# Fitting a minibinder to a helical surface of an EthD domain

How can a small protein grip a surface where alanine and glycine offer little to hold, and the larger side chains are often polar? That was the chemical problem at this site on an EthD domain-containing protein from leotiomyceta.

The target sequence: MAPQKQLVLKLTSFRYKKEGISWKDFHEYGARHHAPMAARIQERHGAYKITHVYTPPITKSLITEKLPWALRPGWKLDDHDVSISMYVPDPETLQAIIADPEFQSLVAGEDHILDQERATVTAGWEEVFLDEGKIVDVERESWEALTAMGQDSKKTSAPEDVRI

The starting minibinder, 74 residues long: MTIEEKRRLYNRIIAALITEIINTYRKIKKIERSPDPDSPENKREKRALEREVKALQKALKAVMKLKKELKKEE

All structures and binding outcomes here were predicted by computer, not measured.

At the start, the binder's first helix laid I18, I21, I22, Y25, R26 and K29 along the target from I98 to D111. Its second helix set Q57, L60, M64 and K67 against the target's Q95 to Q104 stretch. Each mutant was compared with the parent, the best design at that point, and only an improvement replaced it.

## 1. L60→F + M64→Q

The predicted effect of L60→F + M64→Q on binding was negative. Both original residues, on the binder's second helix, had rested against target A99. The mutant could not be placed reliably, so its contacts were unknown. A rigid ring and a polar amide may have covered alanine's methyl group less well than the flexible, nonpolar pair.

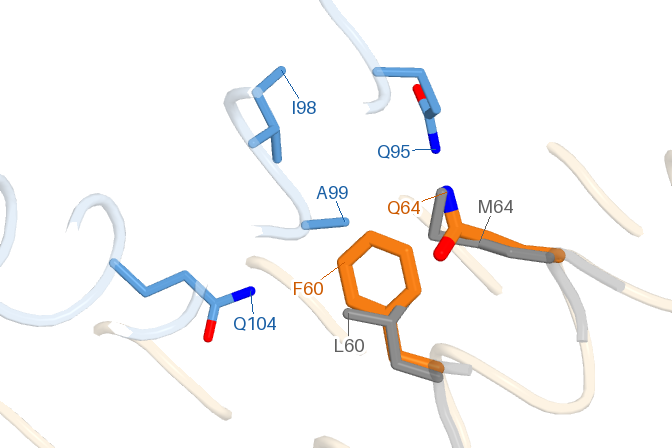
Binder L60→F + M64→Q near target Q95, I98, A99 and Q104, with old side chains gray, new ones orange and target residues blue. The close-ups each come from a single predicted structure, whose polar contacts are dashed; only those that persist from model to model count as bonds in the text.

## 2. I21→S + K67→L

I21→S + K67→L was modelled as highly favorable for binding, and this mutant became the parent. On the first helix, I21 had simply leaned on target Q104, whereas serine hydrogen-bonded to it. On the second, leucine gave up the lysine's hydrogen bond to target Q95 and only grazed that residue. Meanwhile, binder N11 gained a hydrogen bond to Q95, and binder I18 reached target A99. A small hydroxyl plausibly suited the glutamine's amide, but neither substitution was tested alone.

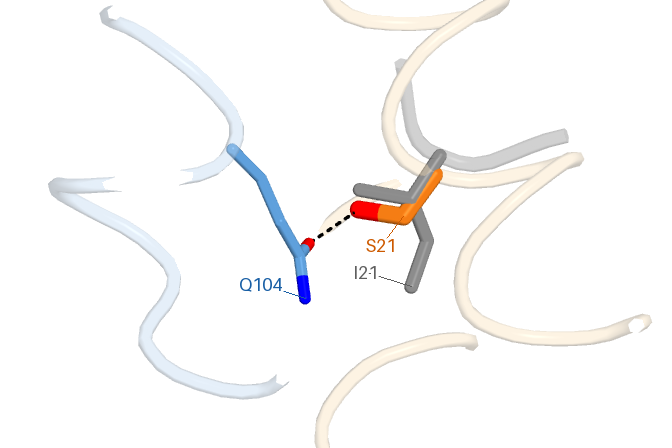
Binder I21→S beside target Q104.

## 3. R26→M + E74→R

With R26→M + E74→R, affinity was expected to decrease. Methionine kept the first helix in touch with target A108 and D111, but could not replace arginine's salt bridge to D111. At the binder's tail, R74 lost the glutamate's faint contact with target K154. The missing salt bridge seemed the likelier cost, although the charge reversal could have contributed.

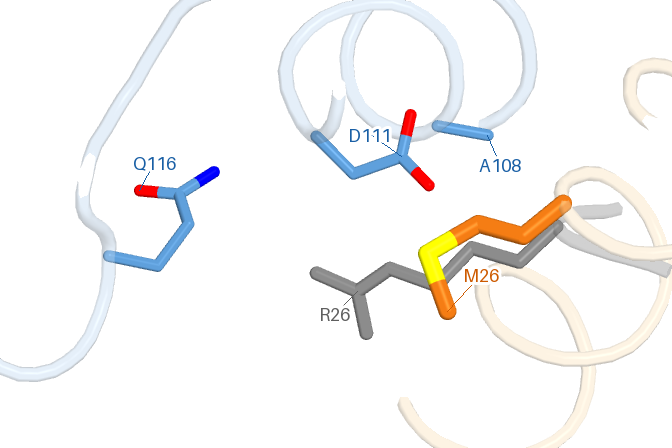
Binder R26→M with target A108, D111 and Q116.

## 4. R8→L + Y25→T

The prediction marked R8→L + Y25→T as affinity-reducing. Binder position 8 had no lasting hold on the target in either form. Farther along the first helix, Y25 had lain across target Q104 and S105, while threonine met only A108. A short, beta-branched residue probably covered this patch less well, and threonine is also a mediocre helix former.

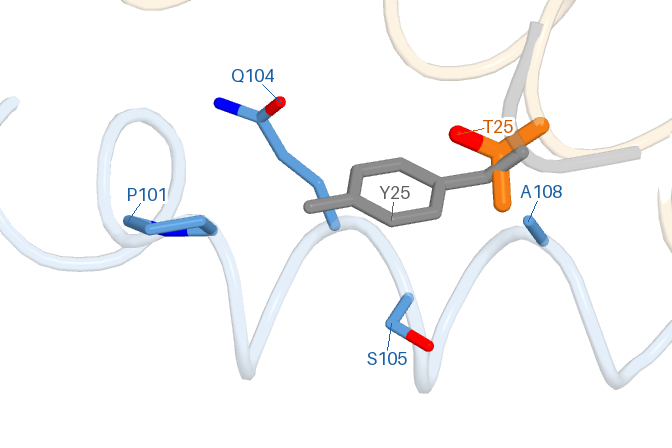
Binder Y25→T with target P101, Q104, S105 and A108.

## 5. K29→R + L67→F

The K29→R + L67→F mutant was predicted to bind less strongly than the parent. On the first helix, arginine retained lysine's hydrogen bond to target S105 and its contacts with A108 and G109, and added a bond to the S105 backbone. Binder F67, like the leucine, merely brushed target Q95. These contacts did not explain the decline, but showed that an extra hydrogen bond need not mean a better design.

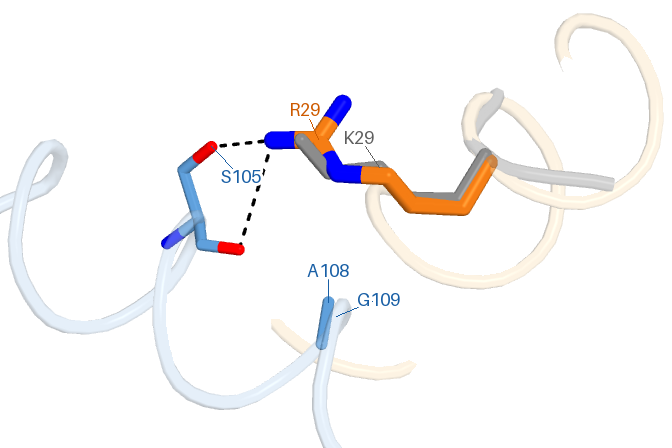
Binder K29→R with target S105, A108 and G109.

## 6. E4→Q + I18→R

Much weaker binding was computed for E4→Q + I18→R. On the first helix, E4 had only skimmed target K154, but I18 had nestled against target I98 and A99. No dependable binding arrangement emerged for the mutant. Putting a long, charged side chain on a nonpolar patch was the probable trouble, since a charge is costly to remove from water.

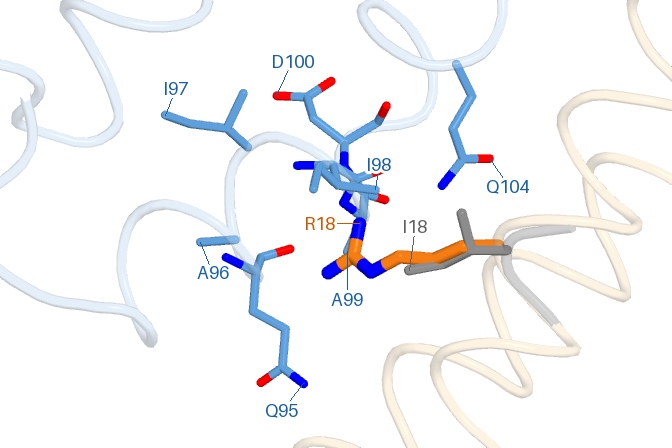
Binder I18→R, overlaid on the parent's pose, with target Q95 through D100 and Q104.

## 7. Y25→M + K54→A

Y25→M + K54→A had a positive effect on predicted binding, and both substitutions were carried forward. Methionine preserved the tyrosine's contacts with target Q104 and S105 and also reached P101. Its flexible chain may have adapted better to the nonpolar proline ring. Binder position 54, on the second helix, engaged the target in neither form, though alanine could have helped by favoring a helix.

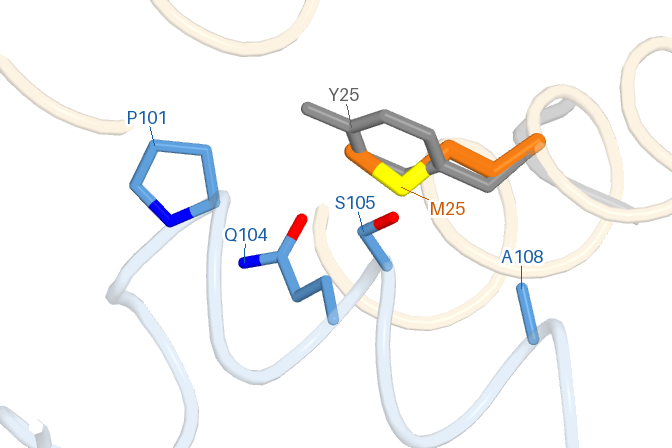
Binder Y25→M with target P101, Q104, S105 and A108.

## 8. R8→Y + I18→W

R8→Y + I18→W was modelled as highly unfavorable for binding. In this parent, binder R8 had a glancing contact with target K155, and binder I18 fitted among target I98, A99 and Q104. The mutant's position on the target was uncertain. Tryptophan is hydrophobic but far bulkier than isoleucine, so the result suggested that size mattered here as well as polarity.

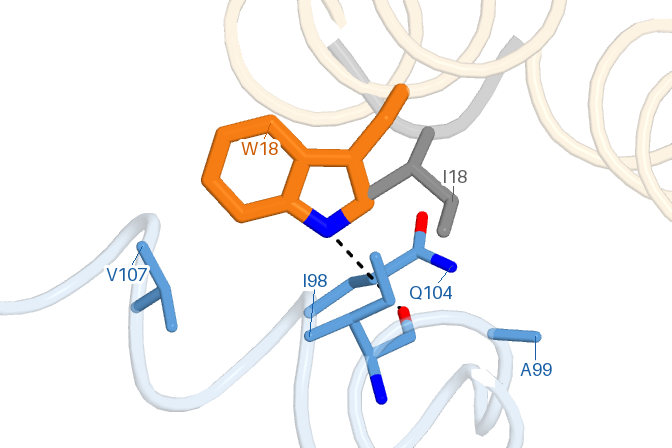
Binder I18→W with target I98, A99, Q104 and V107.

## 9. R7→K + K30→R

With R7→K + K30→R, affinity was expected to stay roughly put, and the parent was retained. Both substitutions conserved a positive charge on the first helix, and neither position held the target before or after. Binder K71 lost its contact with target E92, apparently at little cost.

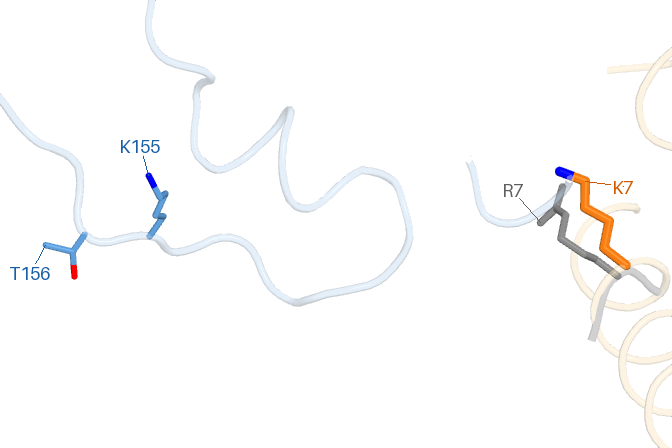
Binder R7→K with target K155 and T156.

## 10. S21→I + M25→Y

S21→I + M25→Y, which restored the starting residues at these positions, was predicted to be strongly affinity-reducing. Isoleucine touched target Q104 without serine's hydrogen bond, and tyrosine kept target Q104 and S105 but missed P101. Binder I18 also let go of target A99 and Q104, as binder K71 did of target E92. Together, the bulkier side chains may have kept the first helix from seating closely.

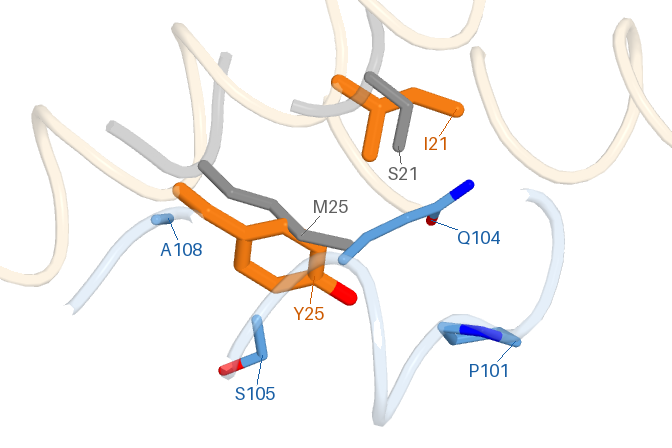
Binder S21→I + M25→Y with target P101, Q104, S105 and A108.

## 11. I22→V + L67→K

The I22→V + L67→K mutant was predicted to bind far less strongly than the parent. On the first helix, I22 had spanned target Q104, V107 and A108, and valine, a carbon shorter, fell short of V107. Binder K67 only grazed target Q95, as leucine had, while binder N11, I14 and M64 all lost their contacts with that glutamine. The loss at V107, the disturbance around Q95, or both could have been responsible.

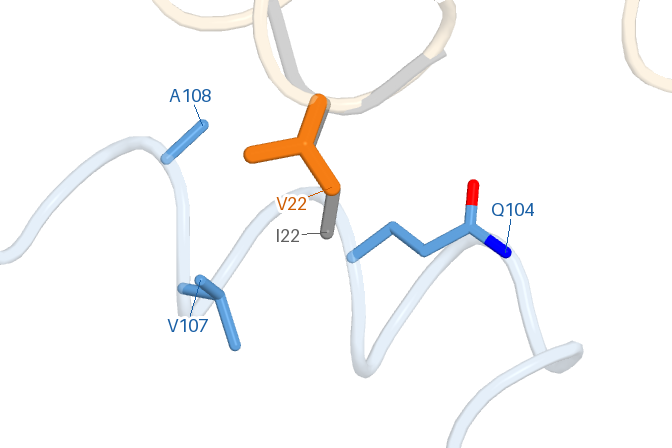
Binder I22→V with target Q104, V107 and A108.

## 12. N11→S + I14→N

Weaker binding was computed for N11→S + I14→N. These first-helix residues had shared target Q95, with N11 supplying a hydrogen bond and I14 a nonpolar surface. Serine, probably too short, lost the bond, and N14 made only marginal contact. Binder M64 also parted from target Q95, binder I18 from target Q104, and binder K71 from target E92, suggesting a wider loosening.

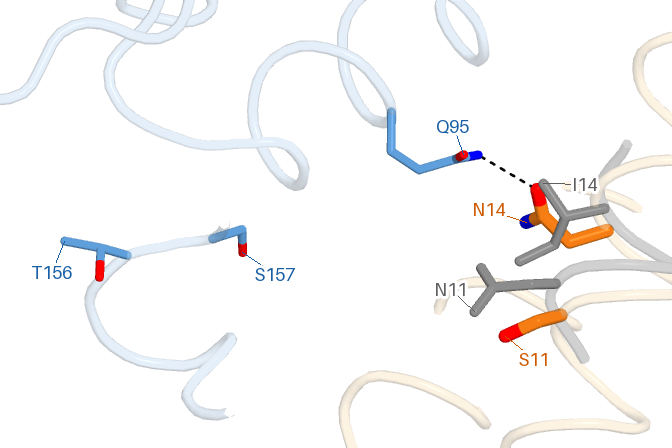
Binder N11→S + I14→N with target Q95, T156 and S157.

## 13. I18→L + K29→H

The predicted effect of I18→L + K29→H on binding was strongly negative. Leucine kept target I98 and Q104 but traded A99 for V162. Histidine hydrogen-bonded to the backbone of target S105 and stayed against A108, but lacked lysine's contact with G109. Binder I14 and K71 also lost target Q95 and E92, respectively. Isoleucine's branching and lysine's reach may both have mattered.

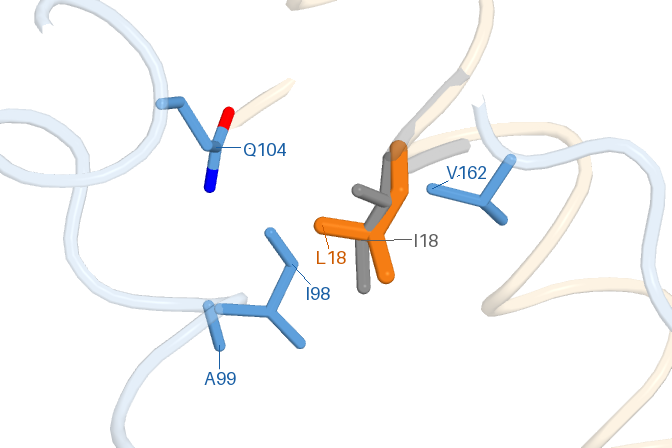
Binder I18→L with target I98, A99, Q104 and V162.

## 14. I14→Y + L60→Q

I14→Y + L60→Q came out as very unfavorable for modelled binding. Tyrosine, like isoleucine, lay against target Q95. Binder Q60 left the leucine's partner, target A99, and hydrogen-bonded to target Q104, while binder Q57 lost its own bond to Q104. Binder M64 also came off target A99, and binder M25 off target P101. The design seemed to have exchanged one hydrogen bond for another while sacrificing nonpolar cover.

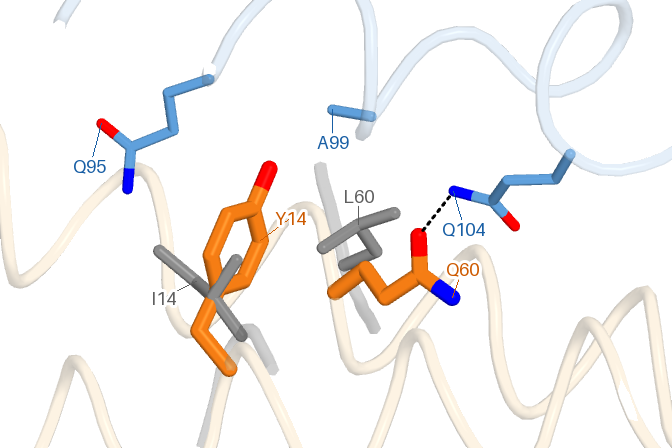
Binder I14→Y + L60→Q with target Q95, A99 and Q104.

## 15. R26→F + K29→R

With R26→F + K29→R, affinity was expected to fall sharply. Phenylalanine still touched target D111, but lost the salt bridge and the contact with target A108. Binder R29 hydrogen-bonded to target S105, including its backbone, yet no longer lay over A108 and G109 as lysine had. The original pair had probably contributed through their hydrocarbon stems as well as their charged tips.

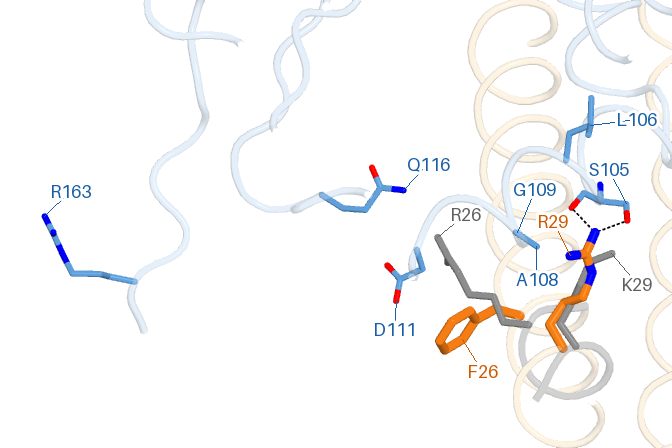
Binder R26→F + K29→R with target residues including S105, A108, G109 and D111.

## 16. I13→E + K30→R

The prediction marked I13→E + K30→R as affinity-enhancing, and the mutant became the parent. Neither first-helix position consistently met the target before or after, so direct contacts did not explain the gain. K30→R had been about neutral alongside R7→K, which hinted at a role for glutamate, perhaps as a better surface residue. Neither substitution was isolated, however.

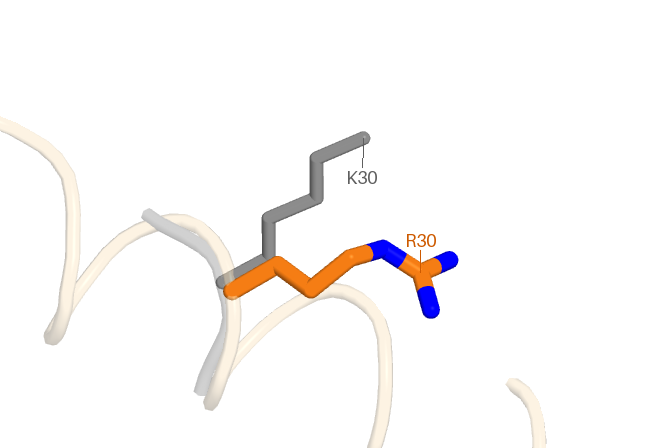
Binder K30→R, with no target residue near enough to be drawn.

## What this target wants from a binder

The best design overall was mutant 16, which carried I13→E + I21→S + Y25→M + K30→R + K54→A + K67→L. It was predicted to bind far better than the starting design, with a confidently modelled interface.

Its sequence: MTIEEKRRLYNREIAALITESINTMRKIKRIERSPDPDSPENKREKRALEREVAALQKALKAVMKLLKELKKEE

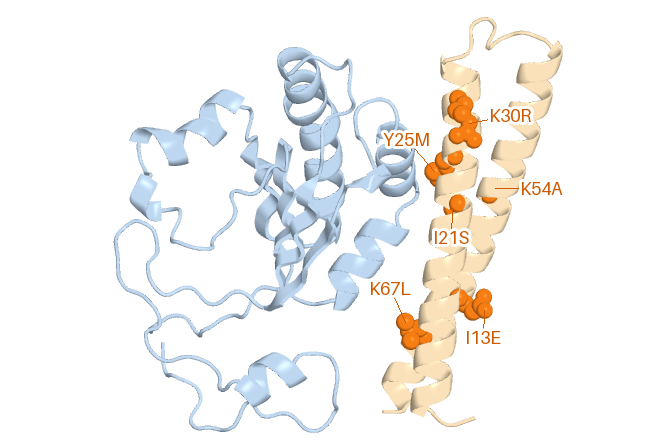
The final complex, with the target pale blue, the binder pale orange and side chains that differ from the start as orange spheres.

The predictions favored a closely fitted first helix. At its center, they preferred isoleucine at binder position 18, against target I98, A99 and Q104, and at position 22, reaching target V107. Beside these sat a small hydrogen-bonding serine at 21 for target Q104, and a flexible methionine at 25 over target P101. At one end, binder N11 and I14 gave target Q95 an amide partner and a nonpolar neighbor. At the other, the binder's long, basic R26 paired with target D111, and its K29 bonded to target S105 while covering A108 and G109.

On the second helix, the favored design kept nonpolar L60 and M64 over target A99, Q57 bonded to target Q104, and leucine at 67. Binder R33 against target H112 and a salt bridge from binder K71 to target E92 completed the interface, though positions 33, 57 and 71 were never varied.

Because substitutions came in pairs, the lessons for single positions remained inferences. Within that limit, the predictions argued against charge, bulk or altered branching at binder position 18, shorter side chains at 11 and 22, threonine at 25, removing the charge at 26, replacing lysine at 29, and trading the nonpolar cover of target A99 for polar groups.